# Side-chain recognition in a minibinder for a DUF86 protein

The target is a DUF86 domain-containing protein from Bacillota.

Target sequence: MIEMIKKELDILEKYTEILSVAYTYDEEAFIHEPLIYGGAERFIILGLKSIVDVCRMVIDYCNFKRTDDYREMIRTLEYKKVYPSWLSESLVKNIKYIFTLKYDYLKYMNKKELYTLLEEIIRDFRHFKKYVLEYIV

Starting binder sequence: MAELRRSFDRIARRIEELGGREARRALRALRYQIAGLADGADDDDDADLARLARTFEAEADDLEERLRRRRRR

Structure prediction before any mutation:
Amino acid sequence: MIEMIKKELDILEKYTEILSVAYTYDEEAFIHEPLIYGGAERFIILGLKSIVDVCRMVIDYCNFKRTDDYREMIRTLEYKKVYPSWLSESLVKNIKYIFTLKYDYLKYMNKKELYTLLEEIIRDFRHFKKYVLEYIV
Amino acid sequence: MAELRRSFDRIARRIEELGGREARRALRALRYQIAGLADGADDDDDADLARLARTFEAEADDLEERLRRRRRR
Repeated sequence: MIEMIKKELDILEKYTEILSVAYTYDEEAFIHEPLIYGGAERFIILGLKSIVDVCRMVIDYCNFKRTDDYREMIRTLEYKKVYPSWLSESLVKNIKYIFTLKYDYLKYMNKKELYTLLEEIIRDFRHFKKYVLEYIV
Repeated sequence: MAELRRSFDRIARRIEELGGREARRALRALRYQIAGLADGADDDDDADLARLARTFEAEADDLEERLRRRRRR
């Protein structure tokens, strides 16, 4: 079980690295590069799905109260002191992006809003990995 | 399709200008973005996007080889 959690956190780190490269573009360059902003949208969504999967695995491994609500999964780990409230609040705010239509991400995403989100998302993904590893080791 | 070709060309040029560790980071990210084209395509574009992605993968391989040669000096 712990090895499966670690494997998913490694996947999250790969997504975070891709987003970090995207963030080396300034906003003007970012909004004019379809490969960059399309990739950023995709990897934000995949990263948030990885976080939900890790939350589910930690809840099962530690025998915490199960739920089907993604926000409750994220809050459960905060309640159990896996990570601080600031991370939980940020993840809960951003979980809505899981429901973005993946096959249209190149056309319909607000590119400036996406760019504004990048720094926060990268910070959150890195801290999530750090806190979860510290908890399960 | 022409927008994606131009985007790839600009990104590849930027990677080559970066050099070193930053170029390798950017190239790895580019490969994931290329792989995402096939996964993210709707049915209207699937064959064309898959062909384009394979072309971009080959060009990324060529770019990687050029970056390796430059690391010697």

All structures and binding outcomes here are computational predictions, not laboratory measurements.

## L4D, R14S and A26T

Binder L4 rests on target L35, R14 hydrogen-bonds to target T24 and lies against Y25, and A26 grazes target V21. With these substitutions, predicted affinity decreases sharply. No reliable binding mode emerges, perhaps because aspartate suits a leucine surface poorly and serine lacks arginine's reach.

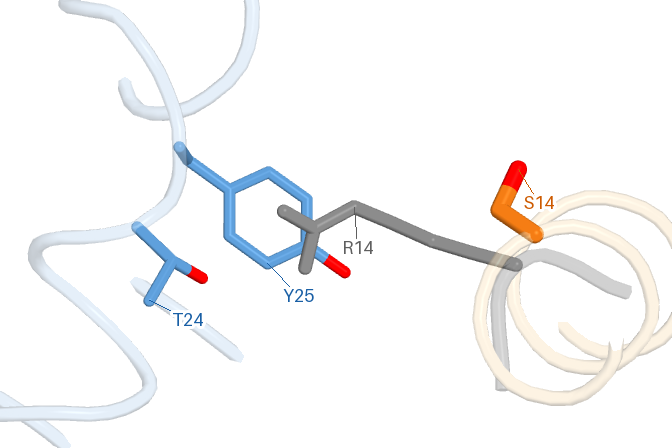
R14S near target T24 and Y25, overlaid on the parent's pose, with the old side chain gray, the new one orange and target residues blue. The close-ups each come from a single predicted structure, whose polar contacts are dashed; the discussion ignores those that don't recur across predictions.

## F8Y, R14Q and Y32F

Binder F8 contacts target L35, R14 reaches target T24 and Y25, and Y32 covers target I18 and F43. This variant shows a large decrease in predicted affinity. The binder shifts: Y8 retains target L35, Q14 has no stable partner, and F32 trades target F43 for V21. A new salt bridge from binder D43 to target K49 apparently fails to compensate.

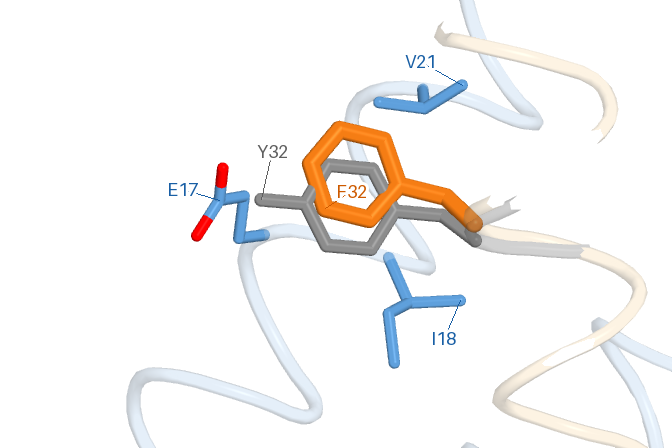
Y32F beside target E17, I18 and V21, with the parent superimposed on the new pose.

## R10Q, R14K and R25Y

Binder R10 and R25 form salt bridges with target E33 and E17, respectively, while R14 meets target T24 and Y25. Predicted affinity decreases steeply. The variant cannot be placed with confidence, plausibly because both salt bridges lose their positive partner.

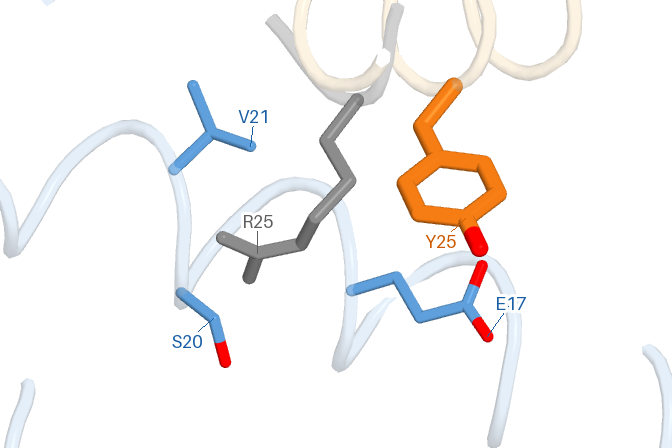
R25Y with target E17, S20 and V21.

## R14N, A29P and L30Y

Binder R14 engages target T24 and Y25, A29 sits against target I18 and V21, and L30 brushes target L35. The result is a large decrease in predicted affinity, with no dependable pose. Proline, lacking a backbone hydrogen-bond donor, may disrupt the binder's second helix.

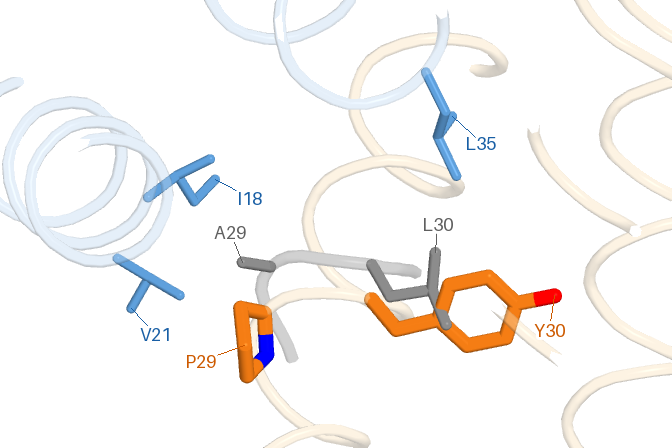
A29P and L30Y with target I18, V21 and L35.

## F8V, Y32N and G36K

Binder F8 leans on target L35, Y32 on target I18 and F43, and G36 just reaches target R42. Predicted affinity decreases greatly, and the new contacts are uncertain. Losing the rings probably uncovers hydrophobic surface, while lysine may repel target R42.

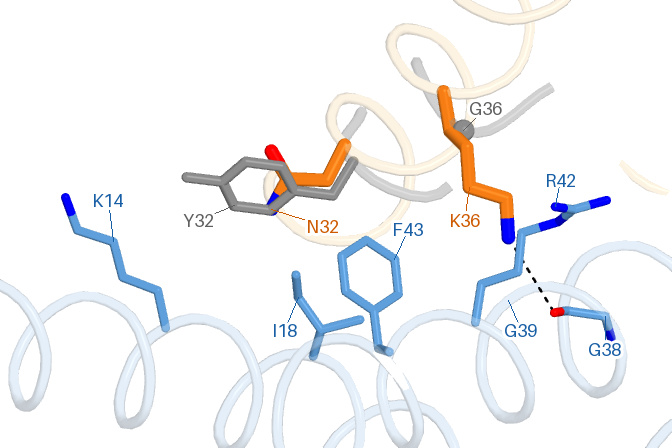
Y32N and G36K with target K14, I18, R42 and F43.

## L4S, R10N and D39Q

Binder L4 touches target L35, while R10 and D39 pair with target E33 and R42, respectively. Replacing them decreases predicted affinity sharply. No convincing complex forms, possibly because neutral polar residues supply neither hydrophobic packing nor complementary charge.

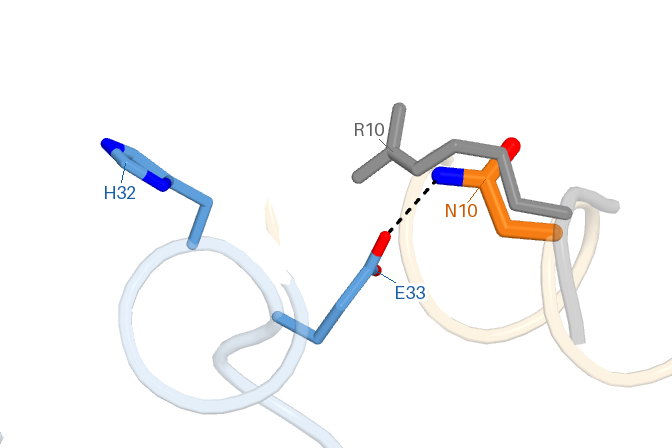
R10N with target H32 and E33.

## R6E, Q33L and G40A

Binder R6 has no persistent contact, Q33 skims target I18, L35, I36, G39 and F43, and G40 grazes target K102. Predicted affinity decreases. Binder L33 meets target G39, A40 brushes target R42, and E6 stays free. The cost may lie in the first helix, where binder S7 loses its packing against target P34 and L35, and R14 a hydrogen bond to target T24.

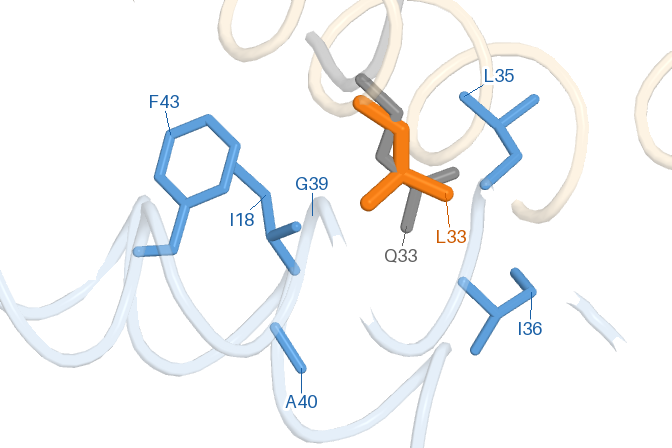
Q33L among target I18, L35, I36, G39 and F43.

## R10K, A26G and R28K

Binder R10 pairs with target E33 and hydrogen-bonds to the H32 backbone; binder A26 and R28 lightly touch target V21 and E17. A large decrease in predicted affinity follows, leaving the pose unresolved. Since charge is conserved, arginine's hydrogen-bonding geometry may matter, or glycine may loosen the helix.

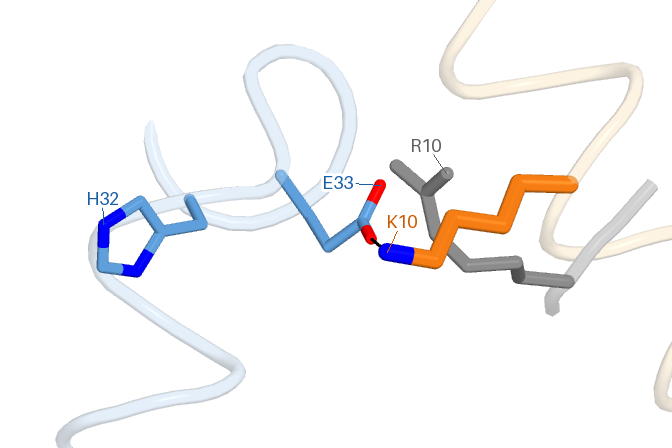
R10K with target H32 and E33.

## R14Q, L37R and D39R

Binder R14 contacts target T24 and Y25, L37 rests on target L35, and D39 pairs with target R42. Predicted affinity decreases markedly, and no reliable pose is found. The new arginines probably put charge against a hydrophobic patch and turn an attraction into repulsion.

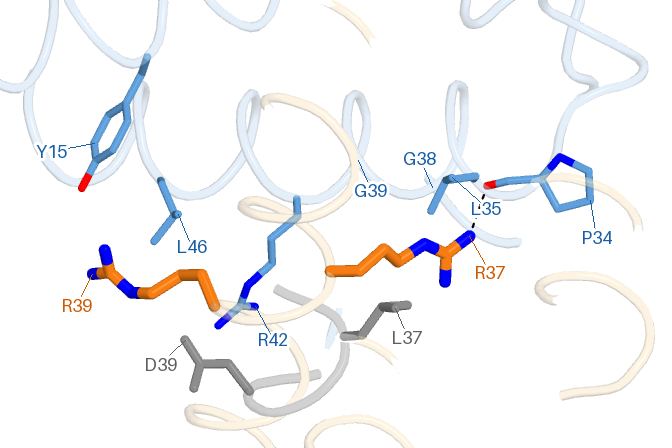
L37R and D39R with target residues including L35 and R42.

## I11L, A29F and G40A

Binder I11 lies on target L35 and I36, A29 on target I18 and V21, and G40 grazes target K102. Predicted affinity increases, and this variant becomes the parent sequence.

Binder L11 keeps the same partners, F29 spans target V21, A22, Y25 and I36, and A40 meets target R42 and Y105. Binder R14 exchanges its packing on target Y25 for a salt bridge with E33. The phenyl ring plausibly fills a hydrophobic recess too large for alanine, although its contribution is not isolated.

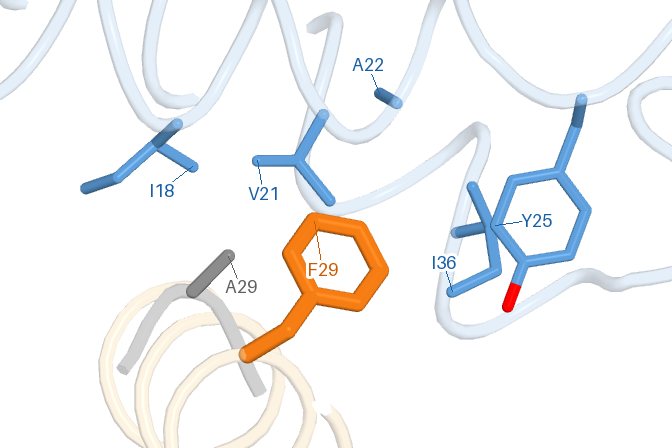
A29F among target I18, V21, A22, Y25 and I36.

## E3L, F29Y and D43E

Binder E3 brushes target P34, F29 contacts target V21, A22, Y25 and I36, and D43 forms a salt bridge with target R42. Predicted affinity decreases steeply, without a trustworthy pose. Tyrosine may bury an unpaired hydroxyl, or the longer glutamate may misalign the salt bridge.

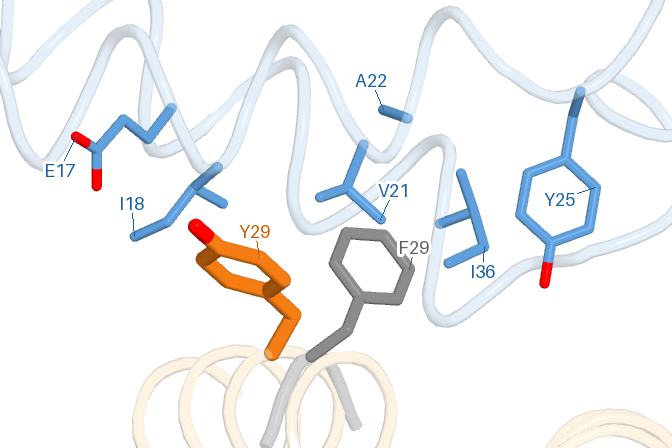
F29Y with target residues including V21, A22, Y25 and I36.

## Q33W, A40M and D43Q

Binder Q33 now rests on target L35 and I36, A40 on target R42 and Y105, and D43 pairs with target R42. These substitutions greatly decrease predicted affinity. The binding mode is uncertain, but the larger side chains may crowd the interface just as a favorable charge disappears.

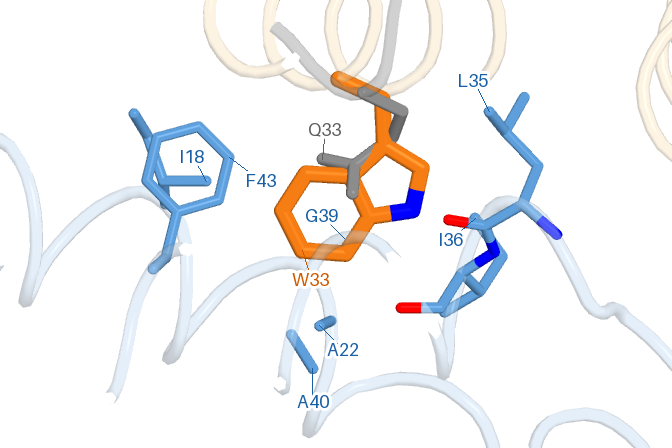
Q33W with target residues including I18, L35, I36 and F43.

## L11I, Y32F and D44A

Binder L11 contacts target L35 and I36, Y32 lies against target I18 and hydrogen-bonds to K14, and D44 skims target K102 and Y103. Predicted affinity is essentially unchanged, and the parent sequence stays. Binder I11 keeps its partners, F32 retains only target I18, and A44 grazes target Y103. The tyrosine's hydrogen bond therefore seems dispensable here.

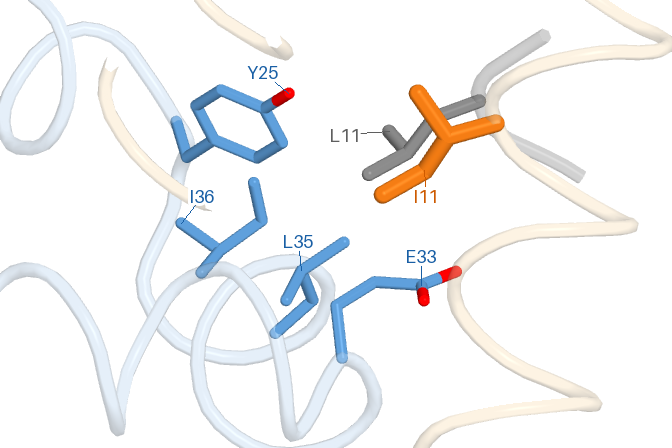
L11I with target Y25, E33, L35 and I36.

## R10L, L11D and L30I

Binder R10 holds target H32 and E33, L11 covers target L35 and I36, and L30 lightly touches target L35. Predicted affinity decreases sharply, and the variant has no clear placement. A likely cause is mismatched chemistry, with leucine facing a charged site and aspartate a hydrophobic one.

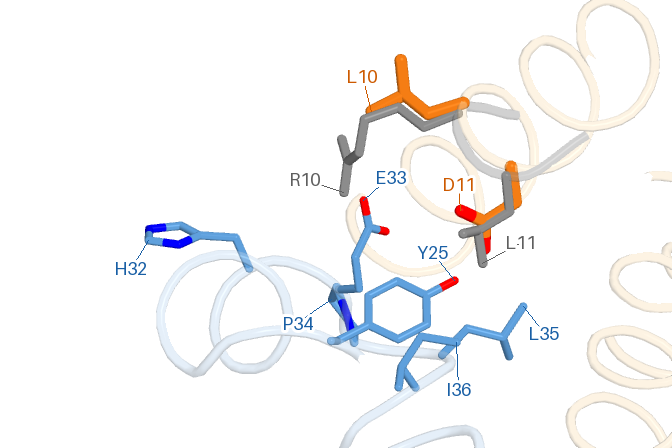
L11D and R10L overlaid on the parent's pose, near target H32, E33, L35 and I36.

## L4Y, Q33L and D44A

Binder L4 contacts target P34 and L35, Q33 lies on target L35 and I36, and D44 skims target K102 and Y103. Predicted affinity increases greatly, making this variant the parent sequence.

Binder Y4 and L33 keep their predecessors' partners, A44 has no lasting contact, and R14 loses its salt bridge to target E33. The contacts alone do not explain the gain, though a broad ring and a nonpolar leucine may match this hydrophobic surface better. Q33L earlier accompanied a decrease and D44A no change, so any benefit from them may depend on context.

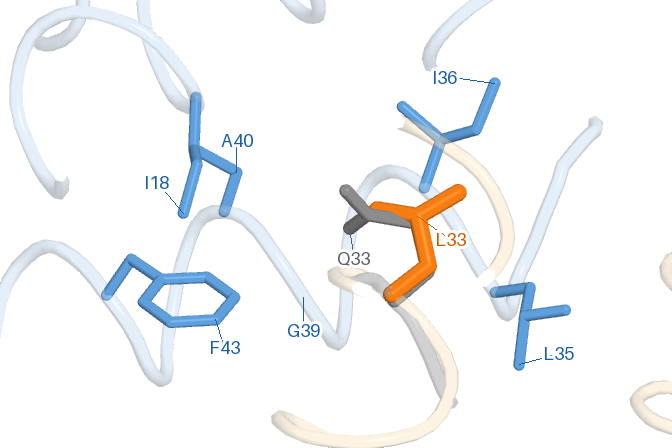
Q33L with target I18, L35, I36, G39 and F43.

## Y4F, R10E and D43S

Binder Y4 covers target P34 and L35, R10 engages target H32 and E33, and D43 pairs with target R42 and touches K102. There is a large decrease in predicted affinity. Binder F4 preserves the packing, but E10 and S43 only graze target E33 and R42. The lost salt bridges are a likelier cause than the missing hydroxyl.

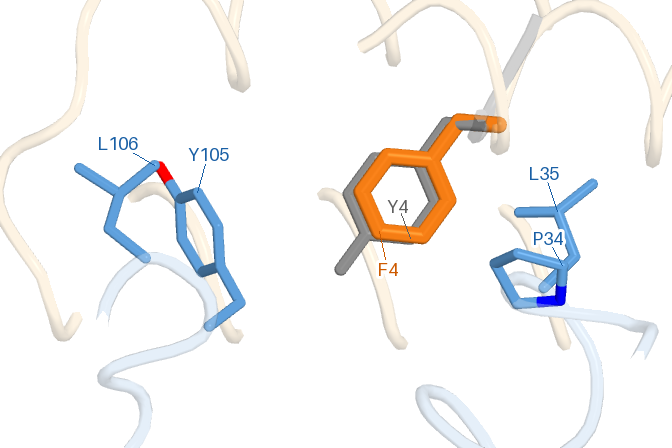
Y4F with target P34, L35, Y105 and L106.

## F8A, G36W and A40D

Binder F8 rests on target L35, G36 brushes target R42 and F43, and A40 meets target Y105. Predicted affinity decreases steeply, with no credible pose. Alanine may leave a gap, tryptophan may lack room, and aspartate may be costly to bury against a ring.

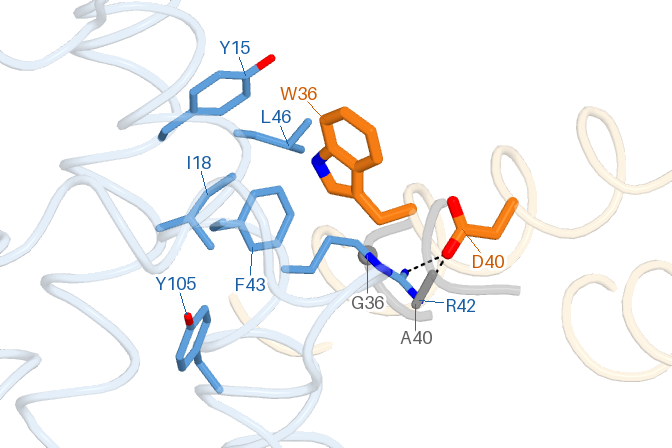
G36W and A40D with target residues including R42, F43 and Y105.

## The resulting design

The best design carries L4Y, I11L, A29F, Q33L, G40A and D44A. Its interface is modelled with confidence, and its predicted affinity is far above that of the start.

Final binder sequence: MAEYRRSFDRLARRIEELGGREARRALRFLRYLIAGLADAADDADDADLARLARTFEAEADDLEERLRRRRRR

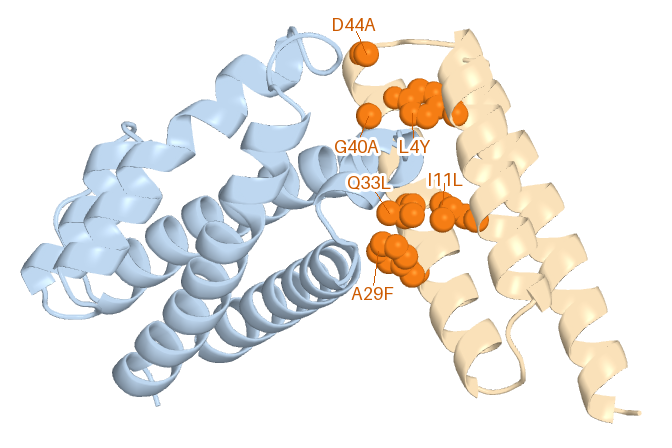
The final complex, with the target pale blue, the binder pale orange and the substituted side chains as orange spheres.

## What the predictions favor

The predictions favor hydrophobic coverage of target P34, L35 and I36, supplied by rings at binder positions 4 and 8, leucine or isoleucine at 11, and leucine at 33. Binder F29 extends this coverage to target V21, A22 and Y25, and a ring at binder position 32 covers target I18. Around this core they favor complementary charges: binder R10 facing target E33, and binder D39 and D43 facing target R42. Small residues, glycine at binder position 36 and alanine at 40, appear to allow a close approach.

Because the substitutions come in groups, each preference is an inference. The predictions argue against charge on the hydrophobic patch, removal or reversal of those salt-bridging charges, bulk at positions 36 and 40, tryptophan at 33, and proline within the second helix. Even the conservative R10K, F29Y and D43E occur in variants with much lower predicted affinity.